The target is the major capsid protein from the Patescibacteria group.

Target sequence: MAATIGTQTLSSVWRNKYRSAIMQSILKKALVAEKICEVDRSNSFYIHNPYSNRPVASVAAVDGSYAITAWTTTEDTLTVTDEVTYGEHIYDFERLLSNYDLFRVRTEEQSYAVALAIDKFVLNNLLEAGNQSYTTPAGGFTTAANINVIISNLVALVSGYADMYKGLFLVVQNTDIPGIFQAQMSSGFSFADLALNNGFATNYGGVDIYVVRTGTFDDQTTTTISGSTTWSNDGRRVFGVKGVSTYAQPGGLRFEEKGVTLKTGVEFATYGYVGFKLWAQKTDLVVDILIA

Starting minibinder sequence: SLHHMKKKKRKKLNKLLKKFEKYKNDPEEQILLAAEIFIVLVKDKNVTKKEIISVLEYLAKDAPEAVQKVLNGFIRAVRQ

Predicted structure:
Amino acid sequence: MAATIGTQTLSSVWRNKYRSAIMQSILKKALVAEKICEVDRSNSFYIHNPYSNRPVASVAAVDGSYAITAWTTTEDTLTVTDEVTYGEHIYDFERLLSNYDLFRVRTEEQSYAVALAIDKFVLNNLLEAGNQSYTTPAGGFTTAANINVIISNLVALVSGYADMYKGLFLVVQNTDIPGIFQAQMSSGFSFADLALNNGFATNYGGVDIYVVRTGTFDDQTTTTISGSTTWSNDGRRVFGVKGVSTYAQPGGLRFEEKGVTLKTGVEFATYGYVGFKLWAQKTDLVVDILIA
Amino acid sequence: SLHHMKKKKRKKLNKLLKKFEKYKNDPEEQILLAAEIFIVLVKDKNVTKKEIISVLEYLAKDAPEAVQKVLNGFIRAVRQ
Repeated sequence: MAATIGTQTLSSVWRNKYRSAIMQSILKKALVAEKICEVDRSNSFYIHNPYSNRPVASVAAVDGSYAITAWTTTEDTLTVTDEVTYGEHIYDFERLLSNYDLFRVRTEEQSYAVALAIDKFVLNNLLEAGNQSYTTPAGGFTTAANINVIISNLVALVSGYADMYKGLFLVVQNTDIPGIFQAQMSSGFSFADLALNNGFATNYGGVDIYVVRTGTFDDQTTTTISGSTTWSNDGRRVFGVKGVSTYAQPGGLRFEEKGVTLKTGVEFATYGYVGFKLWAQKTDLVVDILIA
Repeated sequence: SLHHMKKKKRKKLNKLLKKFEKYKNDPEEQILLAAEIFIVLVKDKNVTKKEIISVLEYLAKDAPEAVQKVLNGFIRAVRQ
């Protein structure tokens, strides 16, 4: 380490190593958006989803009149208007770079904070945009007897839509896993070999289950269901069809050193533009889960 | 005392156990690794309930509280 680079000063080599470590760690931890959304790769701040009215044929009496229906095209749009940011003031950046354990811990903590912000952004926008809801039996996912009832009802809410073929997802909190596994053991369903390539997922009856930590879902005072409801972050989960929403991150995540700093340290920022849209014709394919 | 496991499955389990220790500062990753370890143990017909519980208790010993809660939940699922 010291033999090839200066150990006492910030250098472009060390700054590039820090950027690279953060970017690689963030990619590993920003898993929910890439698993449940279509990821836009156009690098555009403005994403169009055109759709047309569905043809409807009619049956009329012989010699009856008929109407000519105009073909219409409507456009739904994702506009990137939000930004994920994390800033840090580092008093002794040269010591951080010379101590590999501190460097690793700092890059992992920053990466986790950014990944968590992205998960919160996507999941809370999904909850607000979805048009269906389901209230669990008492005990929610922690009561193993409820699991089959919950999943059957959730699947029924999106059944009959062609988009179901894209796959189903359920996002739960880490406290729910033991109840789900207990139900899987009691039901005699085989555990699938988990492909934890990105550190998430189990599968239950054809539904991919992703786990987030407690506190990922915001408290909400407004829902997409009738009436006003106040919900704690521990009382909400989300279920839906994969790929009916789009996540965009034009230009990717960036790491910059801020030019306005105290002389005793350096300020760094990780930031990126983020956008999310649940397409208007797909809102019935996302279910807001309310734990009784 | 997991010597009754087939060699291939025991090698997979050992890799997961090493990963679990590697991610001590990442409770989210440890929870997912714990779930994967649990599934490997439960799927093996030669692993007893006592052995599963012993491994899960070992993992919980020095784990963060959030990871401990999940591991204790897995232990309860095995004991039922």

All structures and binding outcomes here are computed predictions, and none has been measured.

## Mutant 1: G73S

G73S is predicted to bind more weakly than the starting sequence, which remains the working design. G73, in binder helix 4, grazes target P178, and with serine there the model cannot place the binder reliably. There may be little room for a side chain this close to the proline.

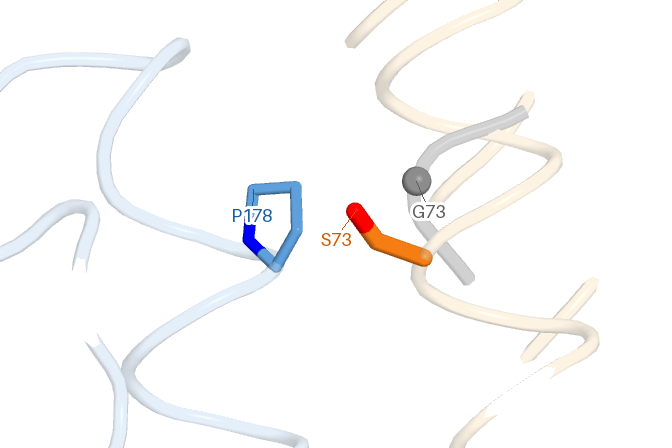
G73S beside target P178, with the old side chain in gray, the new one in orange and the target in blue. Throughout, dashed lines are the polar contacts of just the one model drawn; the description keeps to bonds found in a majority of the models.

## Mutant 2: Y23T/F74I

Y23T/F74I gives a predicted loss and is dropped. Binder Y23, in helix 1, has no persistent target contact, whereas F74, in helix 4, lies against target I177, P178 and F181. The mutant's pose is uncertain. Branched isoleucine may cover this hydrophobic patch less well than a flat ring, though Y23T could also contribute.

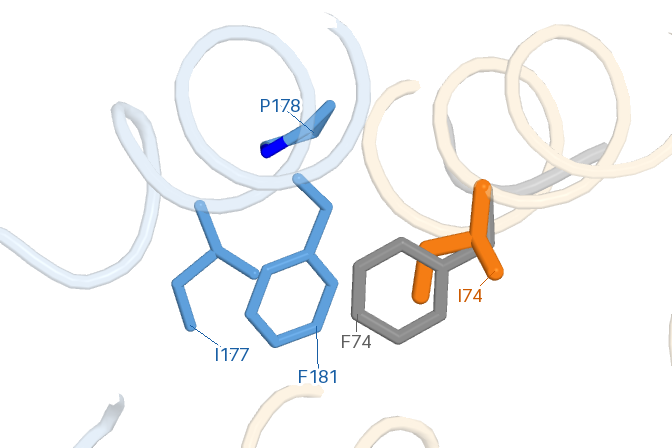
F74I with target I177, P178 and F181.

## Mutant 3: E28N

E28N is predicted to bind more tightly and becomes the working design. In binder helix 2, E28 only brushes target R213. N28 rests against that arginine and hydrogen-bonds to target N174 and the backbone of T214, while binder L32 loses its contact with target G199. The short amide, able to both donate and accept hydrogen bonds, seems to suit this polar spot better than the longer acid.

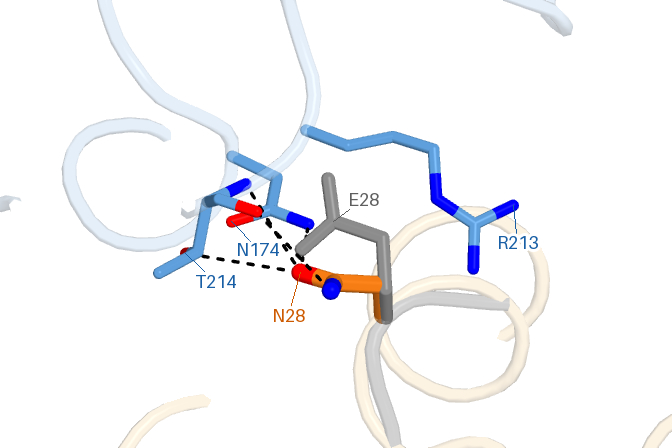
E28N with target N174, R213 and T214, the old binder superimposed on the new pose.

## Mutant 4: F74W

F74W brings a large predicted loss, so phenylalanine stays. Binder F74 fits against target I177, P178 and F181, but tryptophan leaves no dependable model of the complex. As this mutation is made alone, it suggests that aromatic character is not enough and that the larger ring fits the patch poorly.

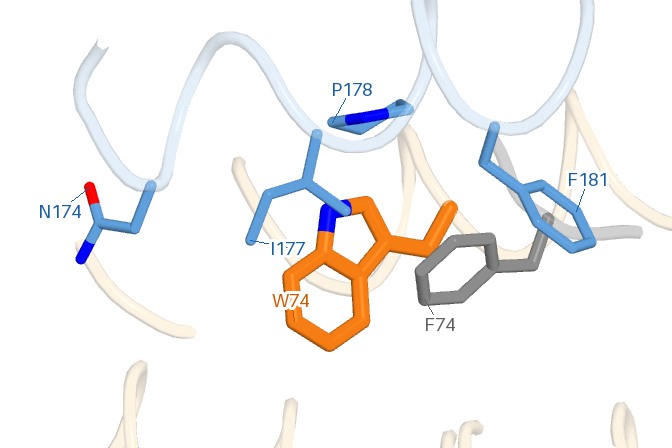
F74W with target N174, I177, P178 and F181.

## Mutant 5: L32F/R76D

With L32F/R76D, the binder is predicted to bind much more tightly, and both mutations join the working design. In binder helix 2, L32 only skims the target, whereas F32 settles against target N174, I177, V211 and R213. In binder helix 4, R76 has no lasting contact and D76 just reaches target Q182. The ring probably fills space that leucine leaves open, although neither mutation is tested alone.

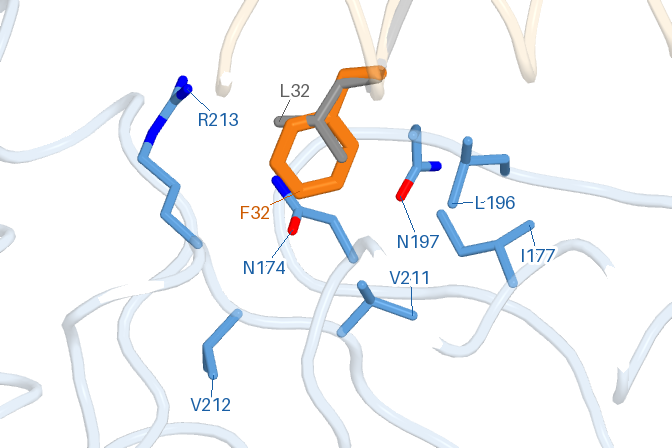
L32F among target residues including N174, I177, V211 and R213.

## Mutant 6: A35W

A35W is predicted to bind far more weakly and is set aside. A35, in binder helix 2, sits against target I177, and tryptophan extends to F181, L196, A201 and V211 as well. Binder E36 also gains target L196. However, binder N28 loses a backbone hydrogen bond to target N174, and binder F38 and I39 lose their packing against target M185 and F181, respectively. The bulky ring appears to make its contacts by displacing its neighbours.

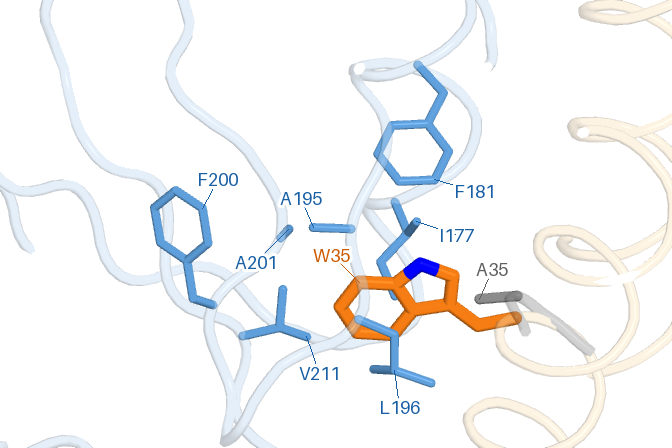
A35W among target residues including I177, F181, L196, A201 and V211.

## Mutant 7: V42M/F74A

A large predicted loss follows V42M/F74A, and neither mutation is kept. Binder V42, in helix 2, contacts target F191, and binder F74 covers target I177, P178 and F181. The mutant finds no convincing placement. Removing the ring plausibly leaves that patch bare, but the longer methionine may share the blame.

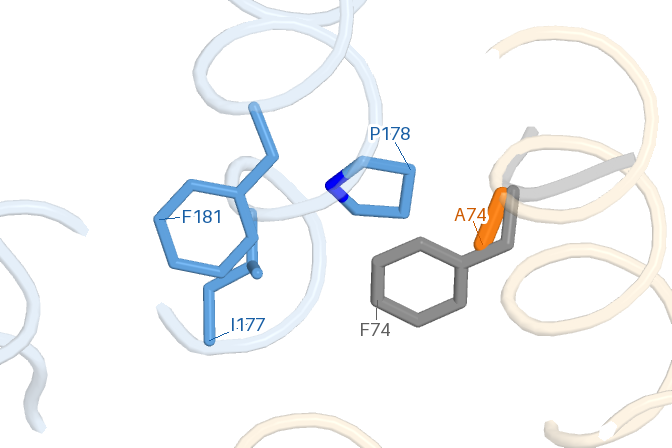
F74A with target I177, P178 and F181.

## Mutant 8: E29D/K43Q/F74E

E29D/K43Q/F74E is predicted to bind much more weakly, leaving the working design unchanged. In binder helix 2, E29 forms a salt bridge with target R213, while K43 lies along target F191 and A192 and hydrogen-bonds to the L194 backbone. The new contacts cannot be read because the pose is unreliable. A charge facing the hydrophobic patch at binder position 74 is a likely cost, inseparable here from the other changes.

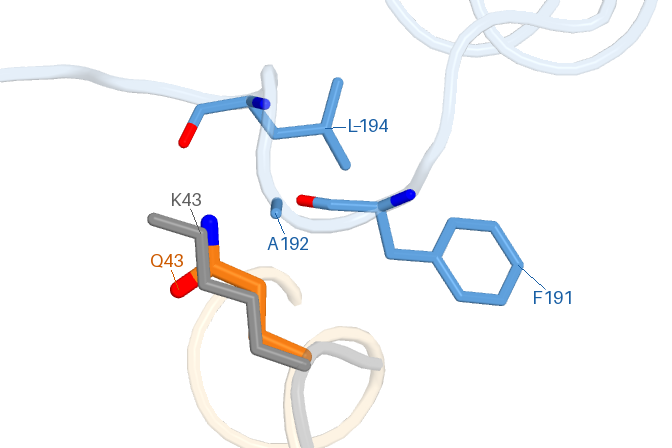
K43Q with target F191, A192 and L194, the mutant superimposed on the earlier design's pose.

## Mutant 9: I39L/V40F/V42G

I39L/V40F/V42G yields a predicted gain, and all three helix 2 mutations are carried forward. Binder L39 keeps isoleucine's contacts with target F181, L194 and A195 but gives up L196. Binder position 40 makes no steady contact before or after, and G42 only grazes target F191, where valine packs. Meanwhile, binder F38 trades target M185 for F191. That rearrangement may help, but the contacts do not clearly explain the gain.

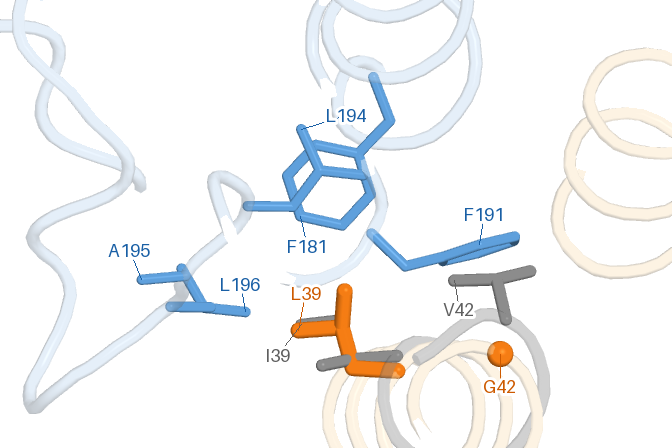
I39L and V42G with target F181, F191, L194, A195 and L196.

## Mutant 10: L39E/F74M

For L39E/F74M the predicted loss is large, and the pair is discarded. Binder L39 and F74 both lean on target F181 and nearby nonpolar residues, and the mutant has no trustworthy pose. Burying glutamate there is probably costly, and flexible methionine may be a poor substitute for the ring.

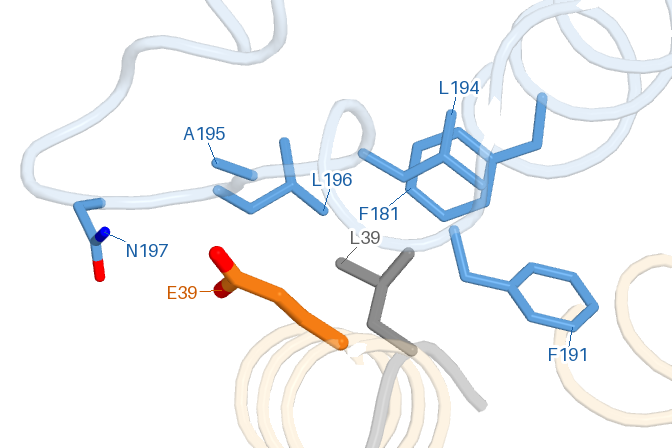
L39E among target residues including F181, L194 and A195.

## Mutant 11: F38A

F38A is predicted to bind far more weakly, so F38 is retained. From binder helix 2, the ring nestles against target F181 and F191, whereas alanine keeps only a glancing contact with F191. This single mutation points to aromatic packing here as a main support of the modelled interface.

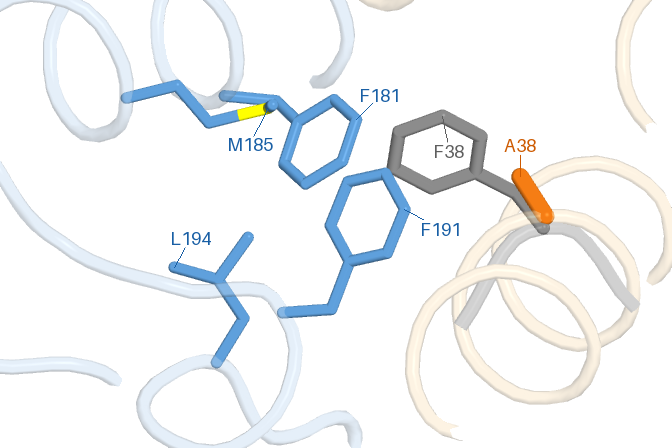
F38A with target F181, M185, F191 and L194.

## Mutant 12: E29D/F32R/G73S

E29D/F32R/G73S produces a large predicted loss and is not adopted. In the working design, binder E29 pairs with target R213, F32 contacts target N174, I177, L196, V211 and R213, and G73 brushes target P178 and Q182. The mutant cannot be positioned with confidence. Arginine would bring positive charge to a largely nonpolar site beside target R213, and aspartate may shorten the reach of the salt bridge. G73S is already unfavorable alone in an earlier background.

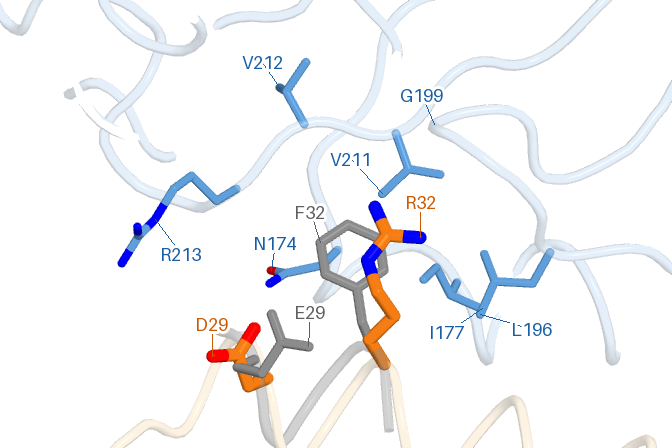
F32R and E29D among target residues including N174, I177, L196, V211 and R213.

## Mutant 13: E29W/A77S

E29W/A77S is predicted to bind much more weakly, and the working design stands. Binder position 29 exchanges its salt bridge with target R213 for packing against target F200. Binder F32 shifts from target L196 to F200, and binder L39 loses target A195. In binder helix 4, S77 contacts target Q182 just as alanine does, so the lost charge pair and shifted packing are the likelier causes.

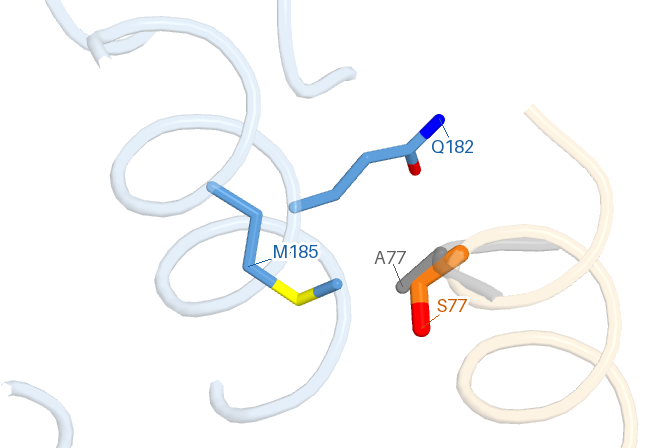
A77S with target Q182 and M185.

## Mutant 14: L39M/F74R

L39M/F74R results in a large predicted loss and is not kept. Binder L39 normally meets target F181, L194 and A195, and F74 meets target I177, P178 and F181, but no reliable complex emerges for the mutant. Charged arginine probably suits the ring's site poorly, while methionine's own effect is unresolved.

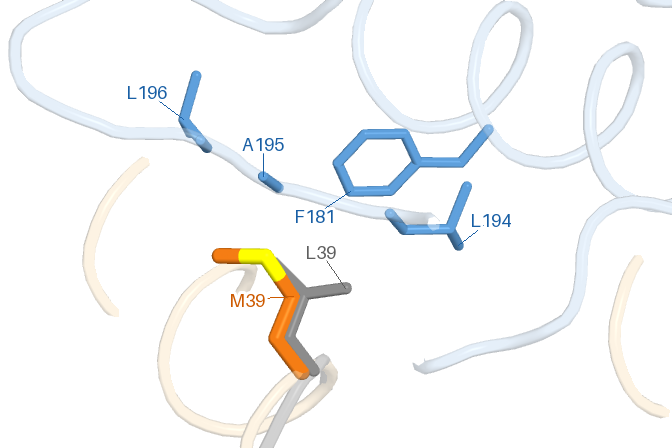
L39M with target F181, L194, A195 and L196, the mutant superimposed on the earlier design's pose.

## Final design

The best design in the series is mutant 9, which carries E28N/L32F/I39L/V40F/V42G/R76D. It is predicted to bind much more tightly than the start, with a confidently modelled interface.

Final sequence: SLHHMKKKKRKKLNKLLKKFEKYKNDPNEQIFLAAEIFLFLGKDKNVTKKEIISVLEYLAKDAPEAVQKVLNGFIDAVRQ

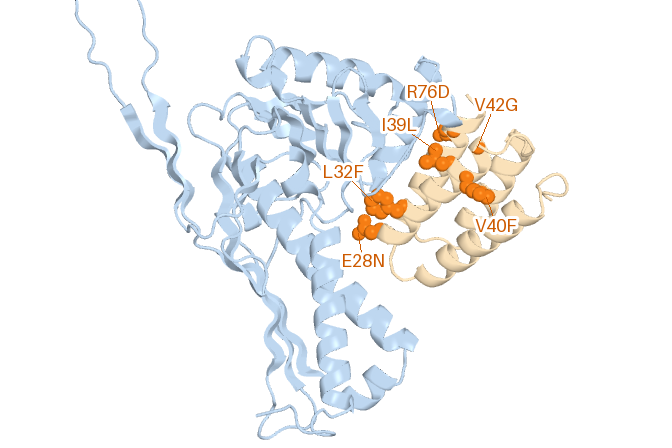
The whole final complex, with the target in pale blue, the binder in pale orange and side chains that differ from the start as orange spheres.

## What the target wants

The predictions favor a hydrophobic face on binder helices 2 and 4. Phenylalanine suits position 32 against target I177 and V211, position 38 against target F181 and F191, and position 74 against target I177, P178 and F181. Leucine at binder position 39 adds packing against target F181, L194 and A195.

Around this core, the models favor a short amide at binder position 28 for target N174 and T214, and glutamate at 29 for target R213. Binder K43 hydrogen-bonds to the target L194 backbone, and binder Q80 to target Q182 and S186, though neither is tested alone.

The predictions argue against enlarging binder A35 or G73, trimming F38, or replacing F74, since every mutant lacking it fares worse. Charges at binder positions 32, 39 and 74 also look best avoided, though that evidence comes only from combined mutations.